The target was a STAS domain protein from Methanoregulaceae, with the sequence: MELQCENRGEIRVVRVSGRIDSSNADEFSRDIRRVITGGSRQLLLDFAGVPYINSAGLRAVLVAAKSLKMPGDRCVICGLSPEVKEIFELAGFMNILRTYPSVDDAITHW

The starting binder was a nanobody (VHH), with the sequence: EVQLVESGGGLVQAGGSLRLSCVASGITVDNAFMAWYRQPPGNERDWVATILGGDIYYADSVKGRFTVSRDNAKNTLYLQMNSLEPEDTATYYCWDAESDIWGQGTLVTVSS

The two are predicted to dock like this:
């Protein structure tokens, strides 16, 4: 699992690649927290490269999103494959987090 | 190995209250990632609430009326349902994210 970061204006786009499971969920959480403590308060997590996520990964996503709790802070998800989207739906995450089909959609509706 | 058993459903008049229990075995409810769902008759399963560690999230339709809690000593997750409406009529399920196990459900019927 790897993260690649870029900026689109004030939005920090974090491209996530690979599986997120119990073996790397803590690493994922630490890496996202590092991006946030580095000053990024407008965060877009791009999951287009994520073929699989389990409950440990979902926990890590929610922990990261919660750390952005100041007015004006934002954590948005995009690029969910049908399989990963189904897991997000099952966990209630489609009601807890904002999601968009793609990076461009998310930025357009930011 | 992982089992979730819901109970506490029944017939109640609109405006009334019920408390549902989800007794877990094979997992602990402490710091768990669990959810309540409901399936109205003839409809799809709807998300009600999620508990993850110390944080609890509710569907807009139940916010302010339903409360999730847990009792670690009894290894039980609760759903306190107040100000019940006929639209709350459904079979209620608990779900554990880690094991992906569902309970068999408990029926709640709210009469007008």
């Amino acid at each position: 699992m790897e993260l690649q970061c870029e900026n689109r204006g004030e939005i920090r786009v974090v491209r996530v690649s690979g599986r997120i499971d119990s073996s790397n969920a803590d690493e994922f959480s630490r890496d996202i927290r590092r991006v946030i403590t580095g000053g990024s308060r407008q965060l877009l997590l791009d999951f287009a490269g994520v073929p699989y996520i389990n409950s440990a990964g979902l926990r890590a996503v929610l922990v990261a999103a919660k750390s952005l709790k100041m007015p004006g802070d934002r954590c948005v998800i995009c690029g969910l494959s049908p399989e990963v989207k189904e897991i997000f739906e099952l966990a209630g995450f489609m009601n807890i987090l904002r999601t968009y089909p793609s990076v461009d959609d998310a930025i357009t509706h930011w | 190995e992982v089992q979730l058993v819901e109970s506490g459903g029944g017939l109640v008049q609109a405006g009334g209250s019920l408390r549902l229990s989800c007794v877990a075995s094979g997992i602990t409810v402490d710091n768990a990632f669990m959810a309540w769902y409901r399936q109205p008759p003839g409809n799809e399963r709807d998300w009600v609430a999620t508990i993850l560690g110390g944080d609890i999230y509710y569907a807009d339709s139940v916010k302010g009326r339903f409360t999730v809690s847990r009792d670690n000593a009894k290894n039980t997750l609760y759903l306190q349902m107040n100000s019940l409406e006929p639209e709350d009529t459904a079979t209620y399920y608990c779900w554990d994210a880690e094991s992906d196990i569902w309970g068999q459900g408990t029926l709640v019927t709210v009469s007008s």

Residues are numbered sequentially along each chain, without antibody-specific numbering. The site was mostly helical, with the target's Leu58, Leu62, Leu90, Ala91, Phe93 and Ile96 forming a nonpolar surface flanked by Ser55, Arg59 and Lys66. The nanobody met it with both its CDR loops and its framework. All structures and outcomes were computed rather than measured, each effect coming from a comparison of predicted interfaces.

## Variant 1: D55W and Y57I

With D55W and Y57I in CDR2, the nanobody was predicted to bind more weakly than the starting design. Asp55 had formed a salt bridge with the target's Lys66, and Tyr57 had rested on its Leu62 and Ile96. Tryptophan cannot preserve that bridge, but the variant could not be placed reliably, and neither substitution could be blamed alone.

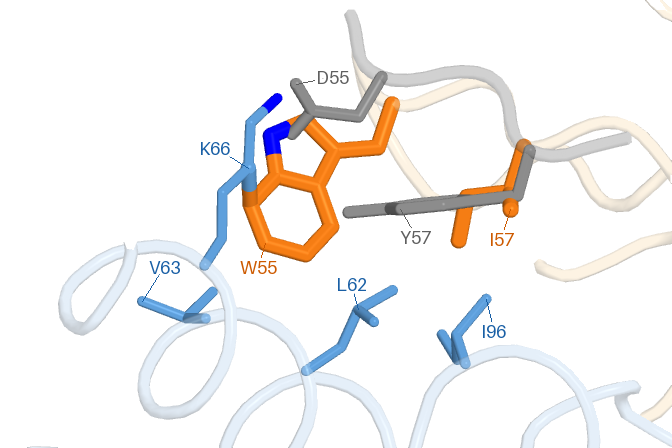
D55W and Y57I near the target's Leu62, Lys66 and Ile96, with old side chains gray, new ones orange and target residues blue. Each close-up shows one of several predicted models, with close polar atoms joined by dashes; a bond that most other predictions lack is treated as absent in the text.

## Variant 2: T50W

T50W gave much weaker predicted binding. Thr50 in CDR2 had hydrogen-bonded to the backbone of the target's Ala91. No dependable pose emerged with tryptophan, which was probably too bulky for so close an approach.

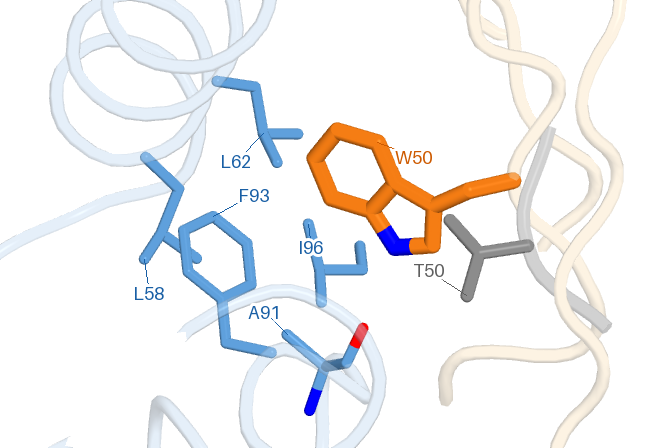
T50W beside the target's Leu58, Ala91 and Phe93.

## Variant 3: A32Y and Y57R

Combining A32Y in CDR1 with Y57R was predicted to weaken binding greatly. Ala32 had only grazed the target's Arg59, while Tyr57 had covered its Leu62 and Ile96. Added bulk or a charge against nonpolar residues could have been responsible, but the binding geometry was too uncertain to say.

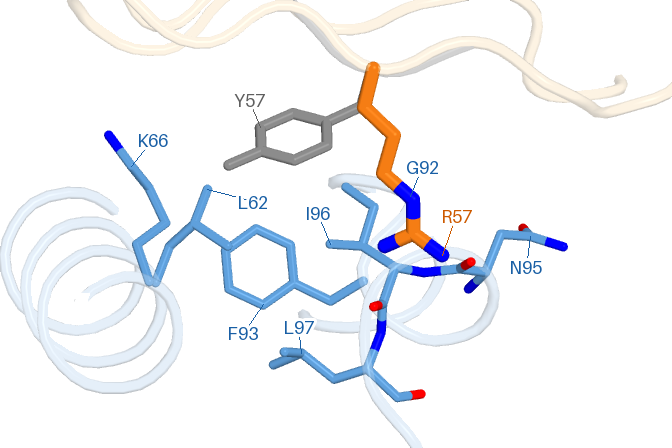
Y57R, laid onto the earlier design's pose, near the target's Leu62, Lys66 and Ile96.

## Variant 4: N31D

N31D left predicted binding essentially unchanged and was not retained. This CDR1 residue kept its backbone hydrogen bond to the target's Arg59 and added a salt bridge to it. The ion pair may only have repaid the cost of drawing the charges out of water.

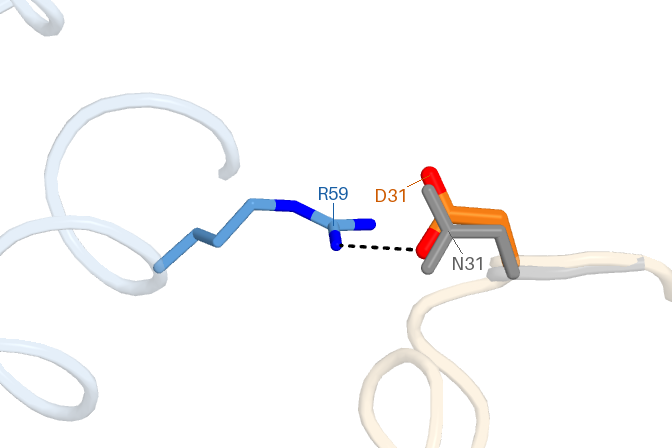
N31D with the target's Arg59.

## Variant 5: Y57E

The Y57E variant was predicted to bind far more weakly. No trustworthy pose was found, but a carboxylate was presumably a poor replacement for the ring that had covered the target's Leu62 and Ile96.

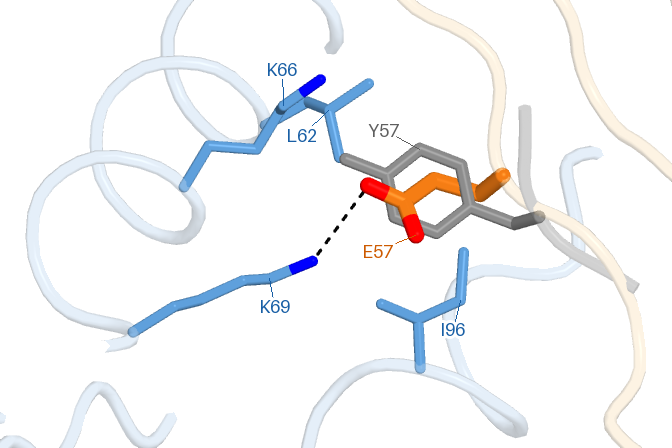
Y57E near the target's Leu62, Lys66 and Ile96.

## Variant 6: F33V and L52A

Together, F33V in CDR1 and L52A in CDR2 were predicted to bind more tightly, and this variant became the best design so far. Phe33 had contacted the target's Leu58, Ala91 and Phe93, whereas valine met Ser55, Leu58 and Arg59. Alanine only brushed the target's Arg59 and Leu62, against which Leu52 had packed. In CDR3, Glu98 gained hydrogen bonds to the side chain and backbone of the target's Ser55. The smaller pair may have let the nanobody settle differently, though their contributions were not separated.

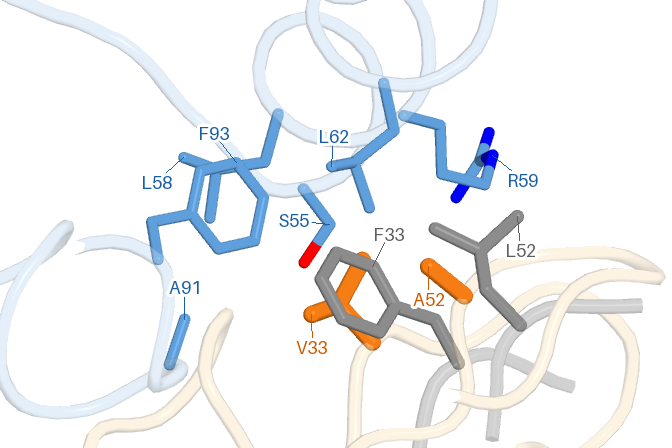
F33V and L52A among the target's Ser55, Leu58, Arg59 and Leu62.

## Variant 7: G53E

Predicted binding fell sharply with G53E, compared with the best design so far. Gly53 in CDR2 had scarcely reached the target's Arg59, while glutamate lay against it and formed a salt bridge. These contacts did not explain the loss; the loop may have needed glycine's backbone freedom.

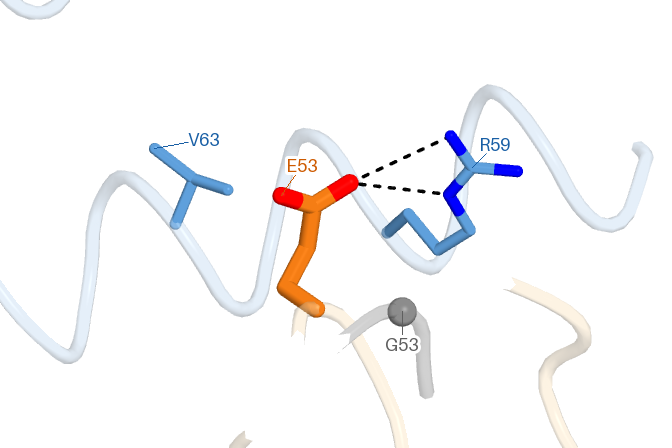
G53E near the target's Arg59 and Val63.

## Variant 8: E98M

E98M was also predicted to bind much more weakly. Methionine leaned on the target's Ser55 and made a backbone hydrogen bond, but the bond to the serine hydroxyl was gone. That hydroxyl apparently needed a good acceptor such as a carboxylate.

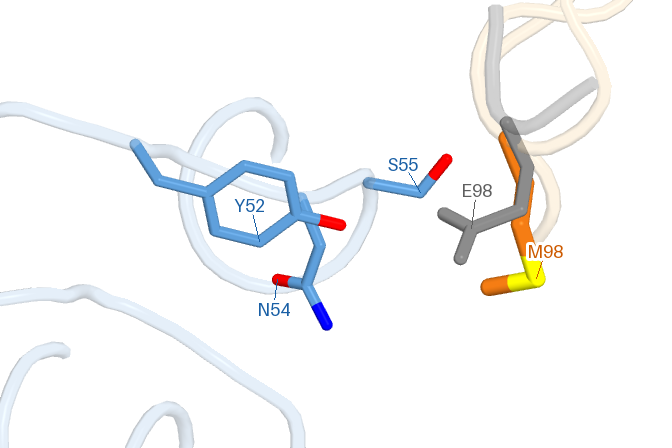
E98M beside the target's Tyr52, Asn54 and Ser55.

## Variant 9: Y57P

With Y57P, the nanobody was predicted to bind more weakly. Proline still met the target's Ile96 but no longer its Leu62, which the binder's Asp55 now contacted. Shorter reach or a constrained backbone could account for the result.

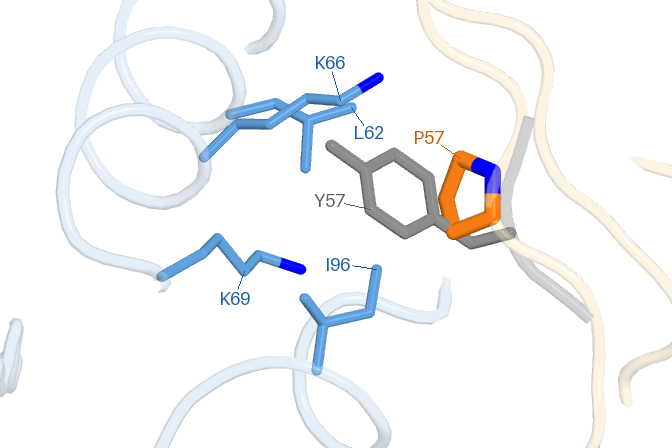
Y57P near the target's Leu62, Lys66 and Ile96.

## Variant 10: Y57I

Y57I was predicted to tighten binding and was carried forward. Isoleucine preserved contact with the target's Leu62 and Ile96, and the binder's Asp55 also reached Leu62, although its Tyr37 lost a hydrogen bond to the backbone of the target's Glu89. A compact, branched hydrocarbon seemed to fit this patch better than tyrosine. The loss in variant 1 might therefore have come from D55W, though that variant also lacked F33V and L52A.

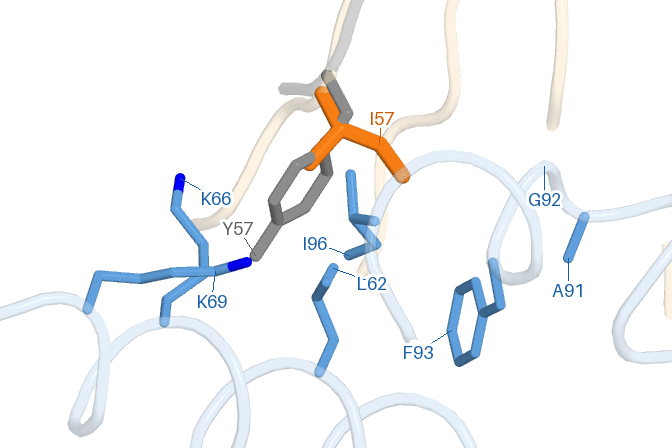
Y57I near the target's Leu62, Phe93 and Ile96.

## Variant 11: W95M and A97F

Pairing W95M with A97F in CDR3 caused a large drop in predicted binding. Trp95 had lain on the target's Leu90 and Ala91, but methionine made no lasting contact. Phenylalanine covered both, along with Leu58, which Ala97 had only skimmed. The binder's Trp47 and Ile57 gained contacts, while Thr50 stopped packing against the target's Ala91 and Asp55 lost its salt bridge. Relocating the aromatic bulk seemingly shifted the whole interface.

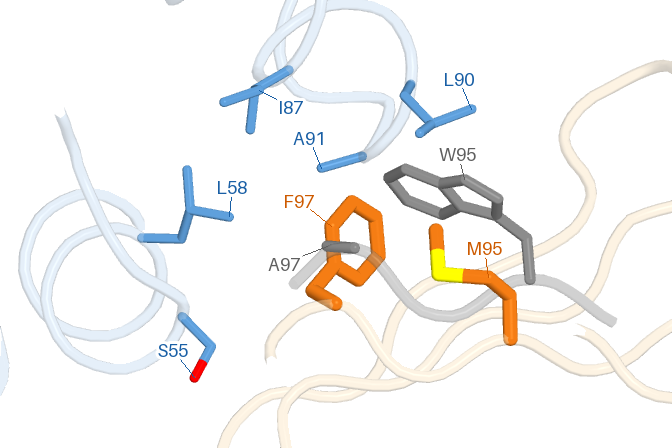
W95M and A97F beside the target's Leu58, Leu90 and Ala91.

## Variant 12: D55L

The D55L variant was predicted to bind more weakly. Leucine kept aspartate's contacts with the target's Leu62 and Lys66 and added Val63, but gave up the salt bridge to Lys66. The extra packing apparently did not compensate.

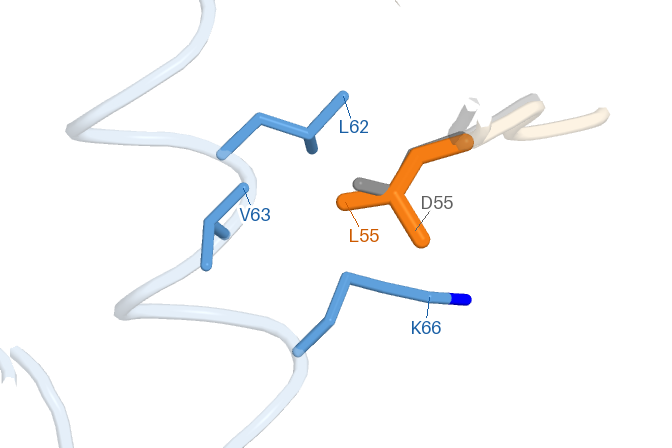
D55L with the target's Leu62, Val63 and Lys66.

## Variant 13: D100L

D100L in CDR3 was predicted to bind more tightly and joined the best design so far. Aspartate had lightly touched the target's Leu90, and leucine touched its Ile87 just as lightly. Such sparse contacts explained little, although removing a charge beside nonpolar residues may have helped.

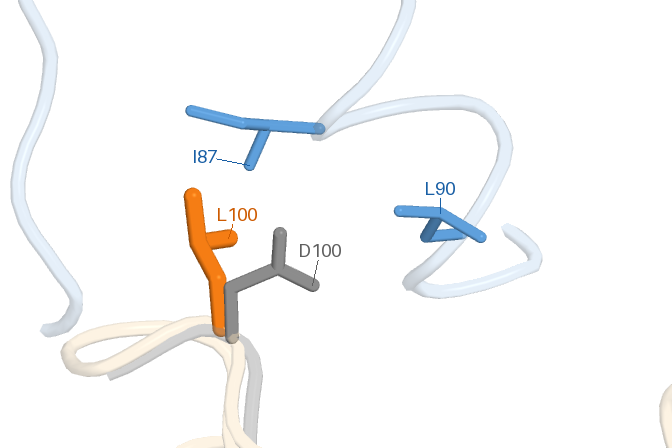
D100L near the target's Ile87 and Leu90.

## Variant 14: E98K

Reversing a charge with E98K weakened predicted binding. Lysine hardly met the target's Ser55 and lost glutamate's hydrogen bonds to it, although the binder's Tyr37 regained its bond to the target's Glu89 backbone. As with methionine, the position seemed to miss a strong acceptor.

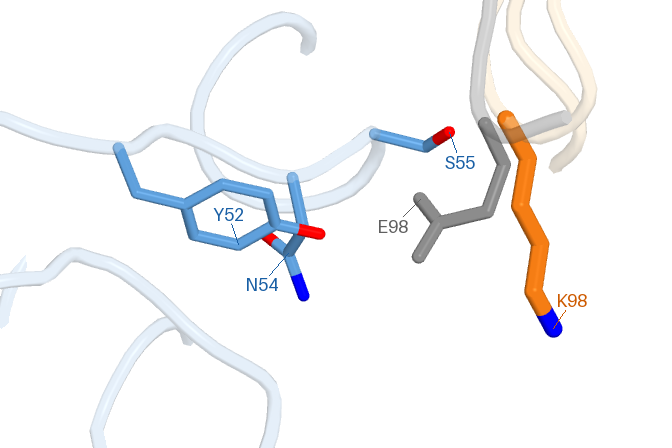
E98K beside the target's Tyr52, Asn54 and Ser55.

## Variant 15: A52M

Far weaker binding was predicted for A52M. Alanine by then rested on the target's Arg59, and methionine extended to Leu62 and Phe93 as well. The longer side chain probably crowded the interface, consistent with the earlier gain when positions 33 and 52 both shrank.

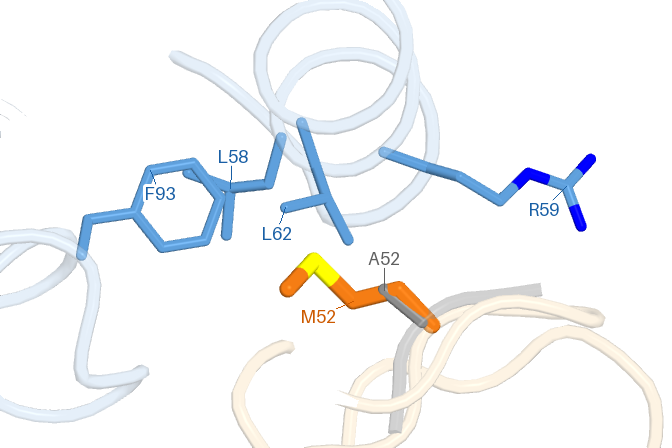
A52M among the target's Arg59, Leu62 and Phe93.

## Variant 16: G53P

With G53P, the design was predicted to bind more weakly. Unlike glycine, proline pressed against the target's Arg59 and made a backbone hydrogen bond to it, but the binder's Asn31 lost its own. Both replacements of Gly53 had thus added contact at a predicted cost, suggesting that the loop favored glycine.

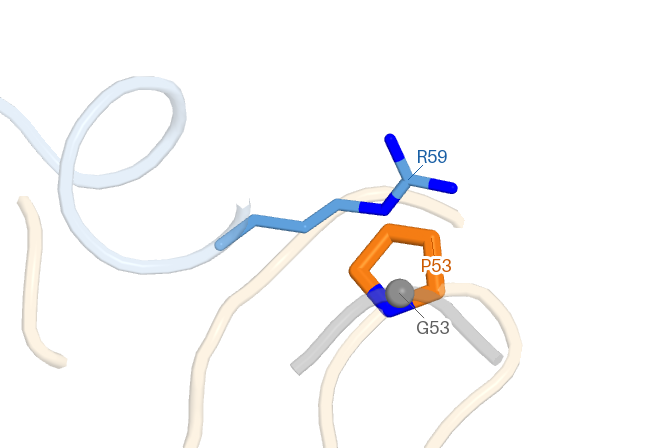
G53P with the target's Arg59.

## Variant 17: D55L and I56S

D55L with I56S in CDR2 was predicted to bind about as well as the best design so far and was not adopted. Leu55 again exchanged the salt bridge with the target's Lys66 for contact with its Val63, while serine, like Ile56, merely brushed Lys66. I56S may have offset the loss seen in variant 12, but the contacts did not show how, and D100L was now present too.

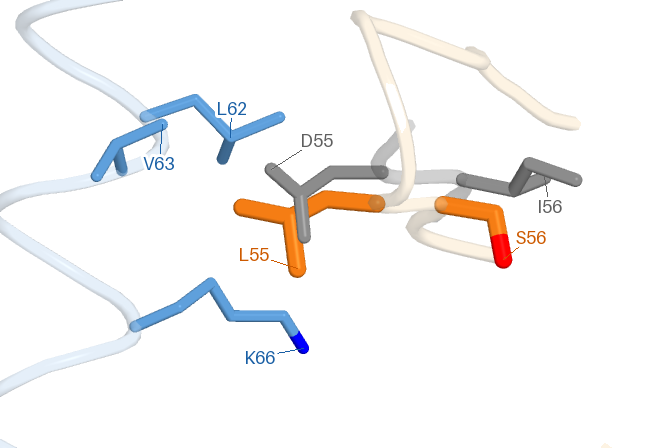
D55L and I56S near the target's Leu62, Val63 and Lys66.

## The final design

The best design overall was variant 13, carrying F33V, L52A, Y57I and D100L. It had a confidently modelled interface and was predicted to bind far more tightly than the starting nanobody.

Its sequence was: EVQLVESGGGLVQAGGSLRLSCVASGITVDNAVMAWYRQPPGNERDWVATIAGGDIIYADSVKGRFTVSRDNAKNTLYLQMNSLEPEDTATYYCWDAESLIWGQGTLVTVSS

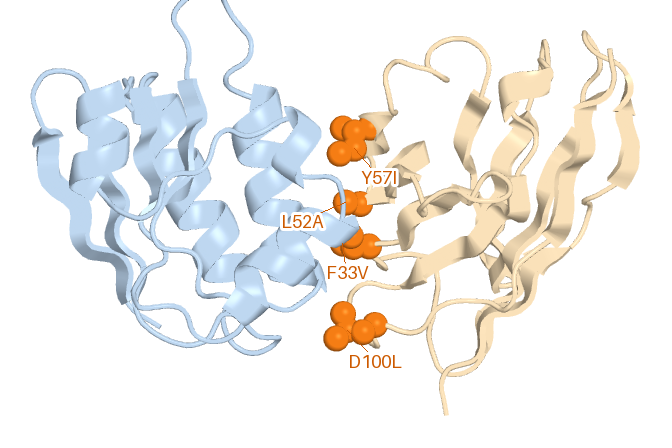
The final complex, with the target pale blue, the binder pale orange and side chains that differ from the start as orange spheres.

The predictions favored well-fitted nonpolar groups on the target's helices: the binder's Val33 on Leu58, Ile57 on Leu62 and Ile96, and Trp95 on Leu90 and Ala91. Leucine was preferred to aspartate at binder position 100. In the framework, Tyr37 met the target's Leu90 and Trp47 its Gly92 and Asn95, though neither was varied.

Among polar contacts, the predictions favored the binder's Glu98 as an acceptor for the target's Ser55 and its small Thr50 against the Ala91 backbone. The binder's Asp55 suited the target's Lys66, although it was replaceable alongside I56S. Near the target's Arg59, which the binder held through the backbone of Asn31, the preference was for a small Ala52 and a flexible Gly53, and added salt bridges brought no predicted gain. The changes to avoid were bulk at binder positions 50 and 52, charge or proline at 57, loss of Gly53 or Glu98, and moving the aromatic ring from 95 to 97.